Substitutions in a minibinder against a putative secreted protein from Saccharothrix

The target was a putative secreted protein from Saccharothrix: MPRSTFWKGEPMSTRTRWRVLSALALAFAVTTGVSAAPASAAVFDHCTMVTCADARAAFAYWDGEGLPPRRVTNTLPGRECITGGGTYGNRDEQLPEEDKGTYREFDVYSRPCGKGRDAHRIVVNHETGDAWYTDDHYRNFHLL

The starting binder was this 63-residue design: VKFDFDFDIDDDDLVDAFDDLSYLVQQERNGEITAAQVFAEFMRKFPEFTRKEYELLYRRAAA

Modelled complex:
């Protein structure tokens, strides 16, 4: 059952695929310039958006659920579902480097059960307890 | 989400990858990126997936 790459830089599988794919990714970004420009990505040391209050409330909810260390979907009143506990790989290295499985992602908002998840997440470092909010699917992070 | 795939890939990596691919497919449906860009961006971040594994996961995300 081998293959868990812990991270960018796993030598054997990363070396072979990484070099080929990195070159292709750079070529696409250059070729399409406007649309393929790397997404603006930032990690802010604060959260002051209106939705930050919702993120903090969701974090309190997930903390009360034990910050599950594996993906779960909980059913809420009104046939709503909320998902959390899955690994966030931090593969773009925007957040501090950690061992695989240290970062877990959690929904901020519920959804009708059976529907796909939105772009809002809390990412928790299970080693430090630090938590970030993203409203754009891991492009920008705001420390909670 | 549990996947009914016979991949030789860790479940944590599958969950991580599917979350990202689902978002990329949504952007494709919205006309923001092309199918080729979905593939290129997915494979950049998750280079351990084979082309065949990508195609199966993509179908699930696009369903």
């Amino acid at each position: 059952m081998p293959r868990s790459t812990f991270w960018k830089g796993e030598p054997m599988s990363t070396r072979t695929r990484w070099r080929v794919l990195s070159a292709l990714a750079l070529a696409f970004a250059v070729t399409t310039g406007v649309s393929a420009a790397p997404a603006s990505a930032a990690v802010f040391d604060h959260c002051t958006m209106v939705t930050c209050a919702d993120a903090r409330a969701a974090f309190a909810y997930w903390d009360g659920e034990g910050l599950p260390p594996r993906r779960v979907t909980n059913t809420l009143p009104g046939r709503e579902c909320i998902t959390g506990g899955g690994t966030y790989g931090n593969r773009d290295e925007q957040l501090p480097e950690e061992d695989k499985g240290t970062y877990r992602e959690f929904d901020v908002y519920s959804r009708p059960c059976g529907k796909g998840r939105d772009a809002h997440r809390i990412v928790v470092n299970h080693e430090t307890g630090d938590a970030w909010y993203t409203d754009d699917h891991y492009r920008n992070f705001h420390l909670l | 989400v549990k996947f009914d795939f016979d991949f030789d890939i860790d479940d944590d990596d599958l969950v991580d990858a599917f979350d990202d691919l689902s978002y990329l497919v949504q952007q494709e449906r919205n006309g923001e990126i092309t199918a080729a860009q979905v593939f290129a961006e997915f494979m950049r971040k998750f280079p351990e997936f084979t082309r065949k594994e990508y195609e199966l996961l993509y179908r699930r995300a696009a369903a």

All the structures and binding effects that follow were predicted by computation, and none was measured.

1. I9N, D20Y and Y23Q together: a far worse predicted binder than the starting design, our first baseline. On the binder's first helix, Y23 had rested against target H137, while D20 had only grazed target H137 and Y138. Binder I9 had no steady partner. The variant could not be placed reliably on the target. Losing the ring at 23 may have mattered, but the three effects could not be separated.

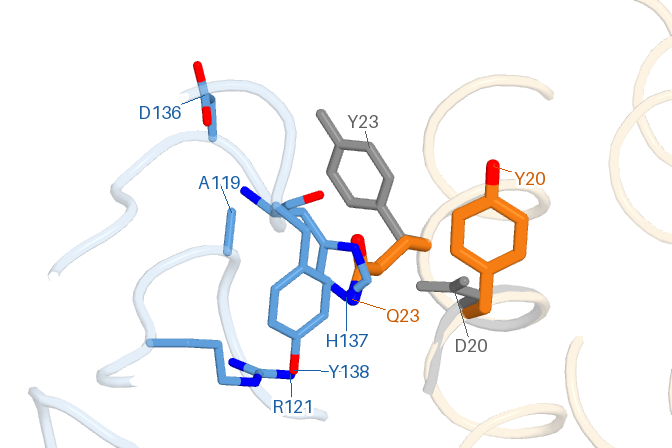
D20Y and Y23Q overlaid on the baseline pose near target A119, H137 and Y138, with old side chains gray, new ones orange and target residues blue. Each close-up shows one of several predicted models, with close polar atoms joined by dashes; the description keeps to bonds found in a majority of the models.

2. As a result of M43Q, predicted affinity increased, and this variant became the baseline. Position 43 lay on the binder's second helix, where neither methionine nor the more polar glutamine held a lasting contact with the target. The contacts therefore did not explain the gain.

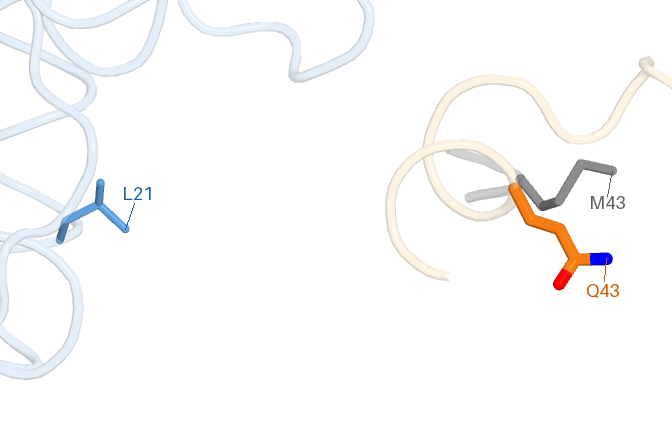
M43Q, shown with target L21.

3. The D13W, K45Q and E48F variant was predicted to bind far worse. In the baseline, binder D13 had formed salt bridges with target R91 and K100, binder E48 with target R91, and binder K45 with target D92. Each substitution removed a charge that had faced its opposite, which plausibly explains why no dependable pose emerged, though no single one could be blamed.

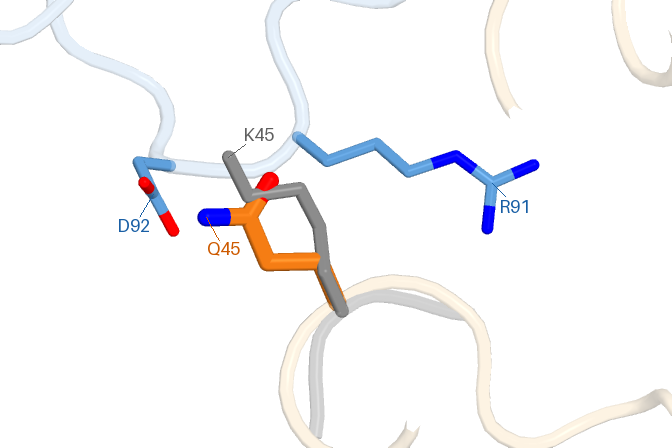
K45Q overlaid on the baseline pose beside target R91 and D92.

4. Introduced into the baseline, Y23Q, K45E and F46Y produced a large loss in predicted binding. Binder Y23 had lain against target A119 and H137, and binder F46, in the loop after the second helix, against target R91. K45E put an acid where lysine had paired with target D92. Repulsion was thus one possible cause, but the model gave no trustworthy complex in which to check it.

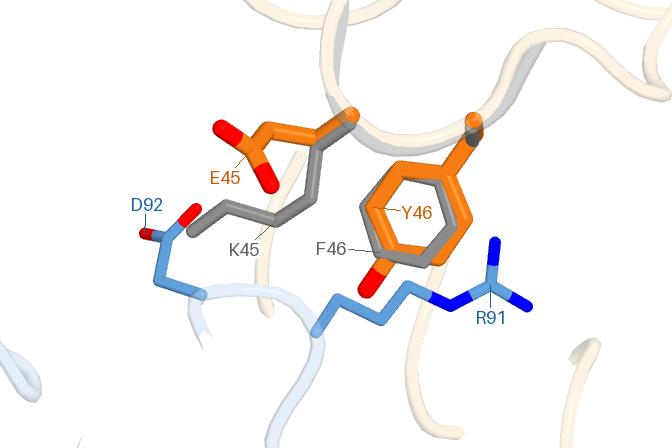
K45E and F46Y overlaid on the baseline pose near target R91 and D92.

5. In the D10E and D16G mutant, predicted binding was diminished. Binder D10, in a loop, had paired with target K100, and the longer glutamate lost that bridge despite having the same charge. Binder D16 had bridged to target R91 and hydrogen-bonded to the backbone of target G89, whereas glycine only brushed target R71. The pose shifted, and binder D13 and D19 lost their bridges to target R91 and R121, respectively. Glycine may also have loosened the first helix.

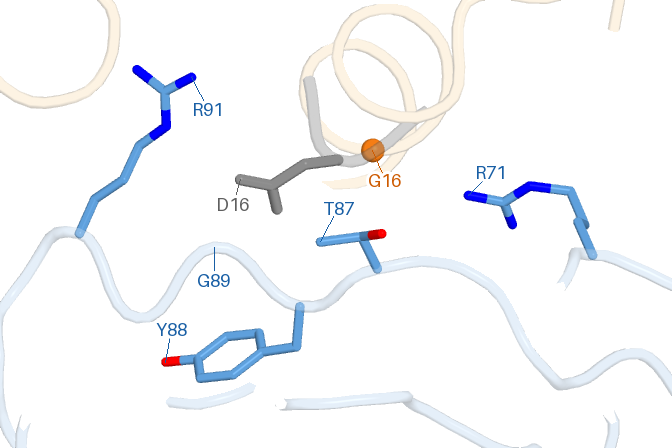
D16G, shown with target R71, G89 and R91.

6. Introducing R44I into the binder lowered its predicted affinity. From the second helix, R44 had formed a salt bridge with target D92. The shorter, uncharged isoleucine found no steady partner, suggesting that this bridge was useful even with binder K45 next door to serve the same aspartate.

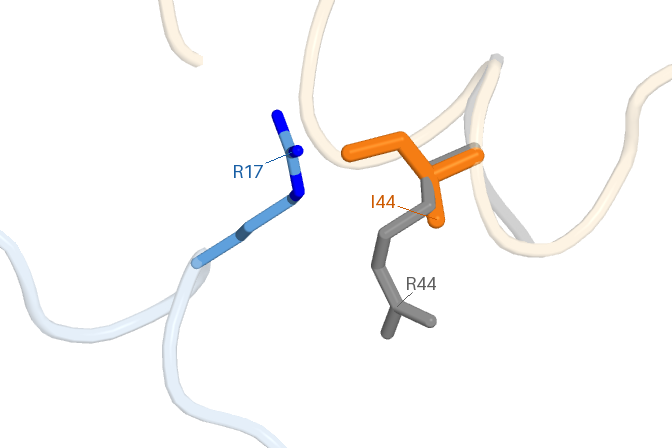
R44I near target R17, with the baseline binder overlaid on the variant's pose.

7. F46N with E48N: a far worse binder in the prediction. Both loop residues had engaged target R91, F46 by packing and E48 through a salt bridge. Afterwards, binder N46 hydrogen-bonded to that arginine and N48 hardly reached it. The binder shifted, and its D12 let go of target T87. Small neutral amides apparently could not replace a ring and a negative charge together.

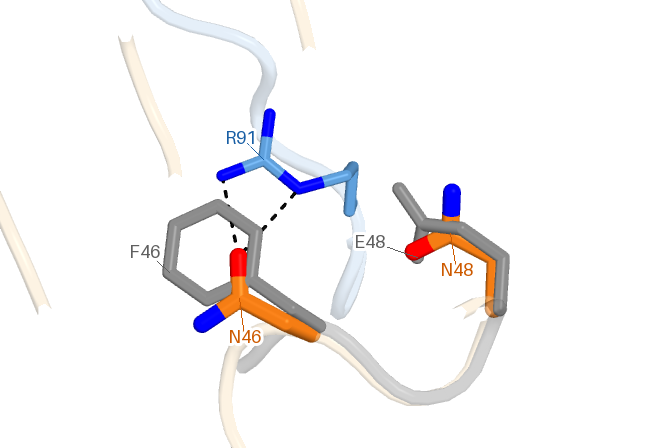
F46N and E48N beside target R91, with the baseline binder overlaid on the variant's pose.

8. As a result of V1F, D12E and P47V, predicted affinity decreased sharply. Binder V1 had leaned on target R71, binder D12 had packed against and hydrogen-bonded to target T87, and binder P47 had skimmed target R91. A longer acid might have spoiled the hydrogen bond, or losing proline might have relaxed the loop, but without a credible pose the cause remained open.

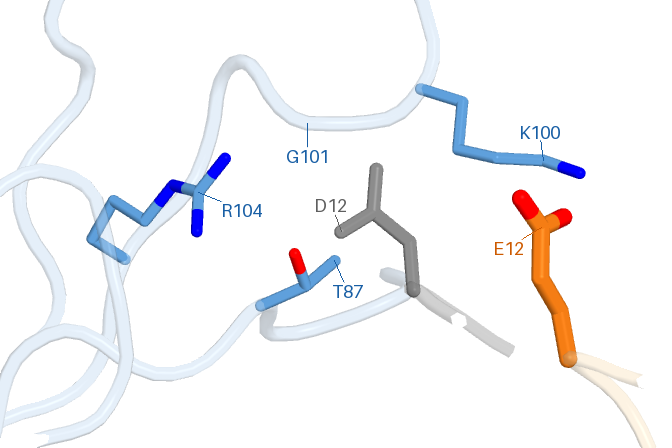
D12E overlaid on the baseline pose near target T87, K100 and R104.

9. The V1A, N30A and A36E variant was predicted to bind the target better, and all three substitutions joined M43Q in the baseline. Alanine at the binder's N-terminus gave up valine's packing against target R71, so that contact appeared dispensable. Positions 30 and 36, on the first and second helices, had no stable target contact before or after, leaving the improvement unexplained.

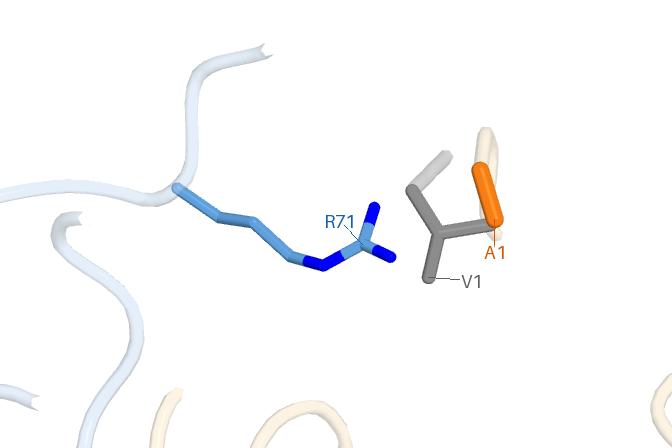
V1A, shown with target R71.

10. Introduced into the baseline, V15Y and D16E produced a gain in predicted binding, and both were carried forward. On the first helix, V15 had touched target R71 and G86, and tyrosine kept the contact with R71. Binder E16 retained aspartate's bridge to target R91 and its hydrogen bond to the G89 backbone, while adding packing against target Y88. As the pose shifted, binder D20 settled against target H137, and binder D19 moved away from the like charge of target E105 but lost its hydrogen bond to target Y138. A ring beside arginine and an acid with more reach could each have helped, but neither was tested alone.

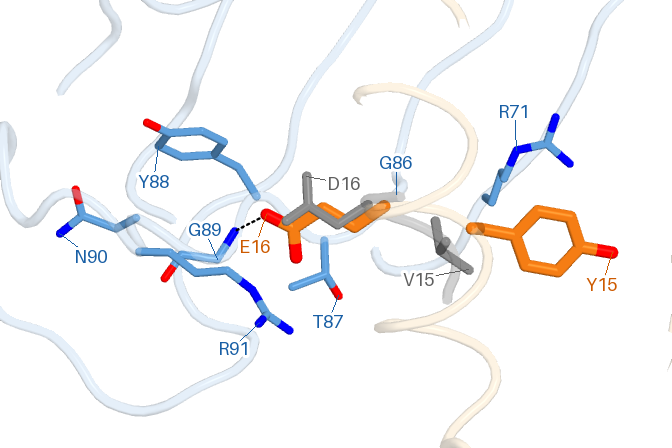
V15Y and D16E, shown with target R71, G86, Y88, G89 and R91.

11. In the D19S mutant, predicted binding was greatly diminished. From the first helix, D19 had formed salt bridges with target R117 and R121 and a hydrogen bond with target H137. Serine made only glancing contact with R121 and H137, and the binder adopted a different pose. This basic patch seemed to need a negative charge, which a small hydroxyl could not supply.

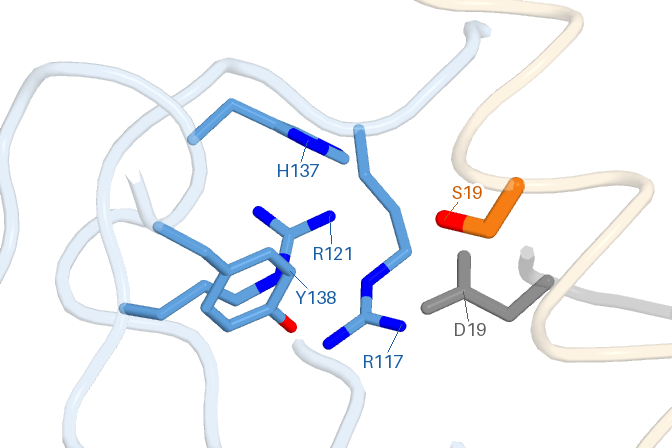
D19S, shown with target R117, R121, H137 and Y138.

12. Introducing E48Y into the binder lowered its predicted affinity. The loop's salt bridge to target R91 became a hydrogen bond from tyrosine. The pose shifted, separating binder K45 from target R91 and binder E16 from target Y88. As in the variants carrying phenylalanine or asparagine here, a neutral residue appeared to be a poorer partner for the arginine.

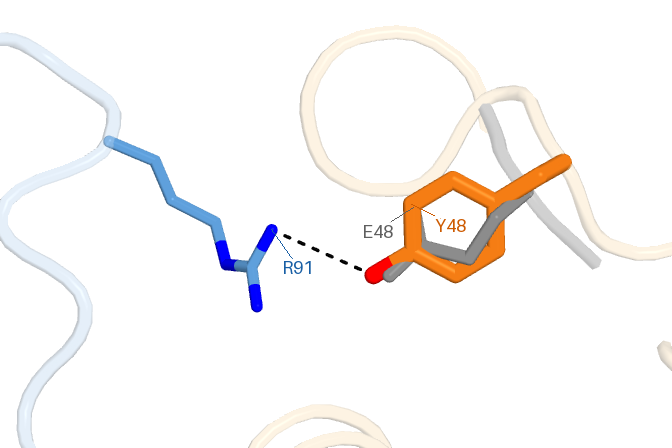
E48Y beside target R91.

13. D20P with K45R: a worse predicted binder. Arginine at 45 kept the backbone hydrogen bond to target R91, but lost lysine's packing there and its bridge to target D92, so positive charge alone did not preserve those contacts. Binder D20 had rested on target H137, which proline scarcely met. Lacking a backbone amide hydrogen, proline may also have distorted the first helix. The pose shifted, and either substitution could have been responsible.

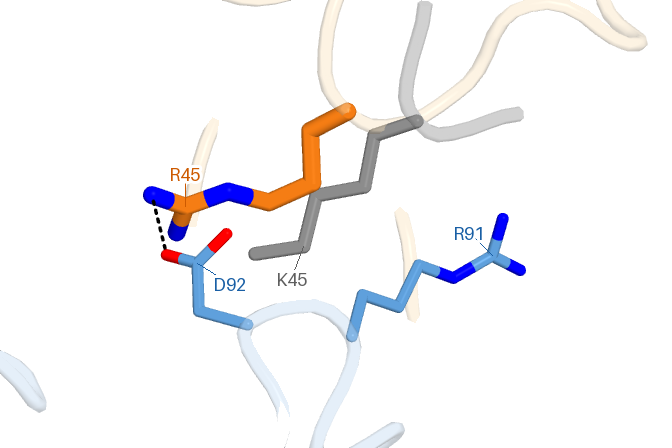
K45R, shown with target R91 and D92.

14. As a result of D10Y and E32S, predicted affinity decreased steeply. Binder D10 lost its salt bridge to target K100, and in a different pose the tyrosine merely grazed target T14. Loop position 32 had no steady partner in either form. The missing bridge was the likelier cause, and the D10E variant had lost it too, although position 10 was never changed alone.

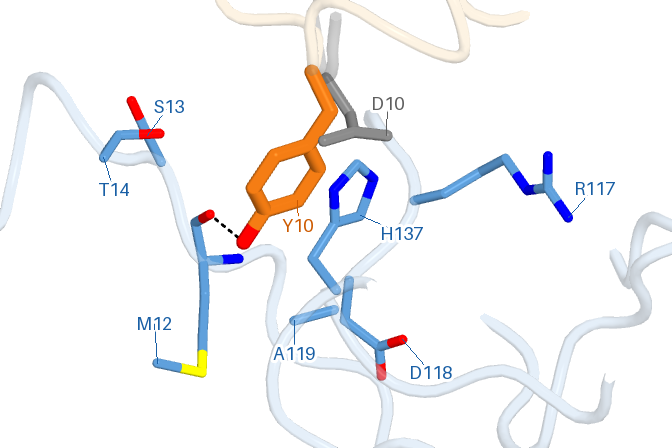
D10Y near target T14, R117 and H137, with the baseline binder overlaid on the variant's pose.

15. The D19V variant was predicted to bind far worse. Valine is close to aspartate in size, but offered neither a charge for target R117 and R121 nor a side-chain hydrogen bond for target H137. No convincing pose was found. Taken with serine, this pointed to the carboxylate as the feature that mattered.

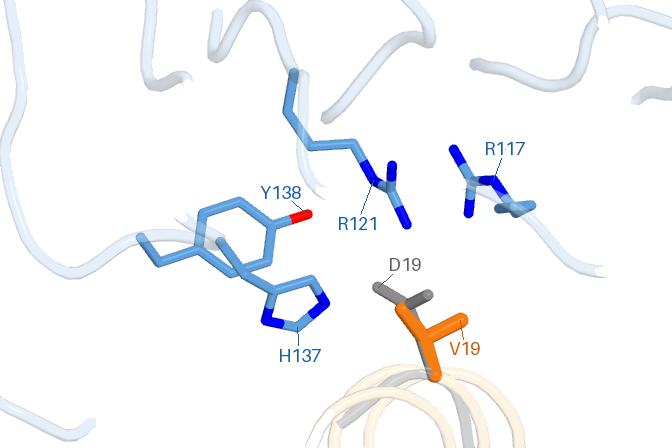
D19V overlaid on the baseline pose near target R117, R121 and H137.

16. Introduced into the baseline, F46G produced a large loss in predicted binding. The phenyl ring had lain against target R91. Glycine made a backbone hydrogen bond to that residue, but the binder sat differently on the target. As with asparagine, a hydrogen bond seemed a poor exchange for packing, and glycine may also have made the loop too flexible.

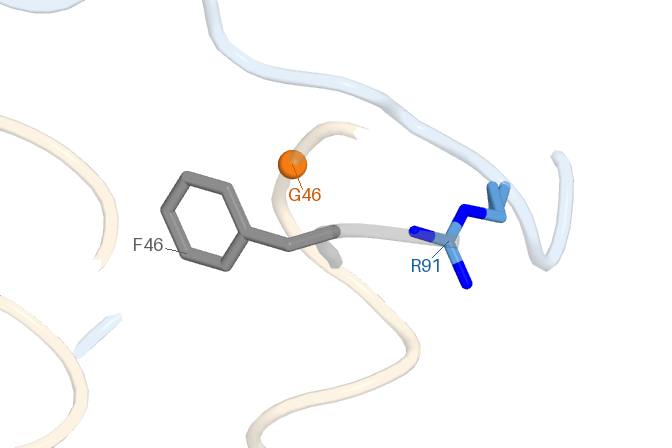
F46G beside target R91, with the baseline binder overlaid on the variant's pose.

17. In the Y23K mutant, predicted binding was severely diminished. Tyrosine had covered target A119 and H137, and with lysine the model found no reliable placement. The flexible chain probably could not replace the ring's flat surface, and its positive charge may have been unwelcome near the target's arginines.

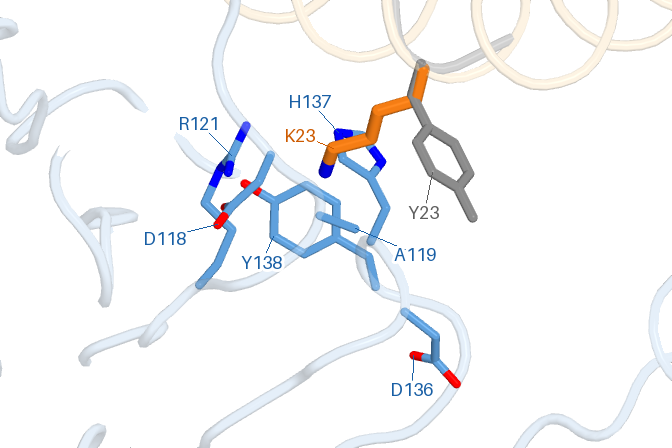
Y23K overlaid on the baseline pose near target A119, R121 and H137.

18. Introducing D19Y, E32Q and F46Y into the binder greatly lowered its predicted affinity. These substitutions removed the acid facing target R117 and R121, altered a loop residue with no steady contact, and added a hydroxyl to the ring against target R91. The resulting pose was uncertain. Given the serine and valine results, losing binder D19 could have sufficed, so this said little about tyrosine at 46.

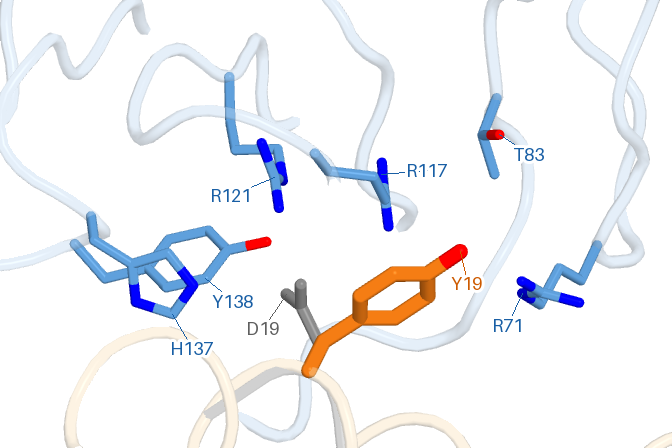
D19Y overlaid on the baseline pose near target R117, R121, H137 and Y138.

19. Y23M: a far worse predicted binder. Methionine offered a hydrophobic, uncharged side chain where tyrosine had met target A119 and H137, yet no well-defined complex formed in the model. Together with the lysine and glutamine variants, this suggested a need for tyrosine's broad, rigid shape. No other aromatic residue was tried there, so the roles of ring and hydroxyl were not separated.

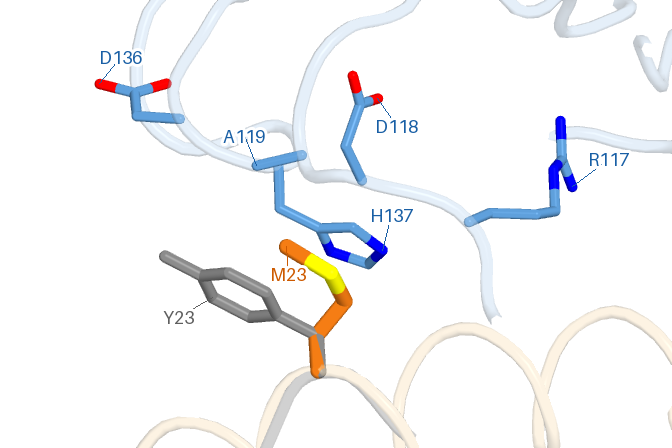
Y23M overlaid on the baseline pose near target R117, A119 and H137.

The best design overall was variant 10, which carried V1A, V15Y, D16E, N30A, A36E and M43Q. It was predicted to bind far better than the start, with a confidently modelled interface. Its sequence was: AKFDFDFDIDDDDLYEAFDDLSYLVQQERAGEITAEQVFAEFQRKFPEFTRKEYELLYRRAAA

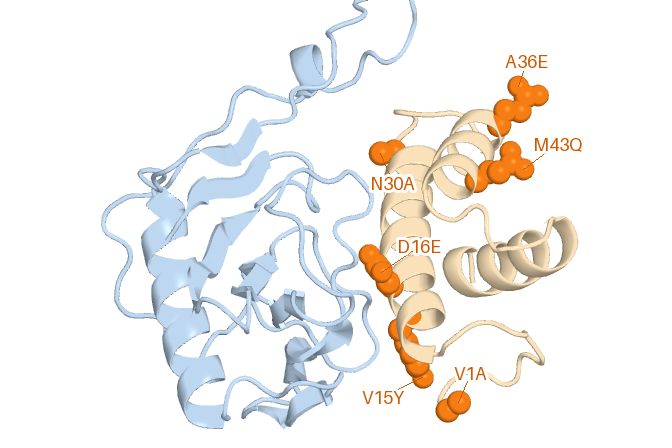
The whole final complex, with the target pale blue, the binder pale orange and side chains that differ from the start as orange spheres.

For this target, the predictions favored a binder that presented acids to a largely basic surface. Binder D19, facing target R117, R121 and H137, had the strongest support among them. Binder D13, E16 and E48 surrounded target R91, binder D10 and D13 met target K100, and binder D12 hydrogen-bonded to target T87. Target D92 called for the opposite charge, supplied by binder R44 and K45.

The predictions also favored aromatic packing, with binder Y23 against target A119 and H137, and binder F46 against target R91. Tyrosine at binder position 15 and glutamate at 16 were favored as a pair. The substitutions to avoid were those that neutralized paired charges or replaced the rings at 23 and 46 with small or flexible residues. Glycine or proline in the first helix, and charge-preserving swaps at binder positions 10, 12 and 45, also appeared in weaker predicted binders, though only alongside other substitutions.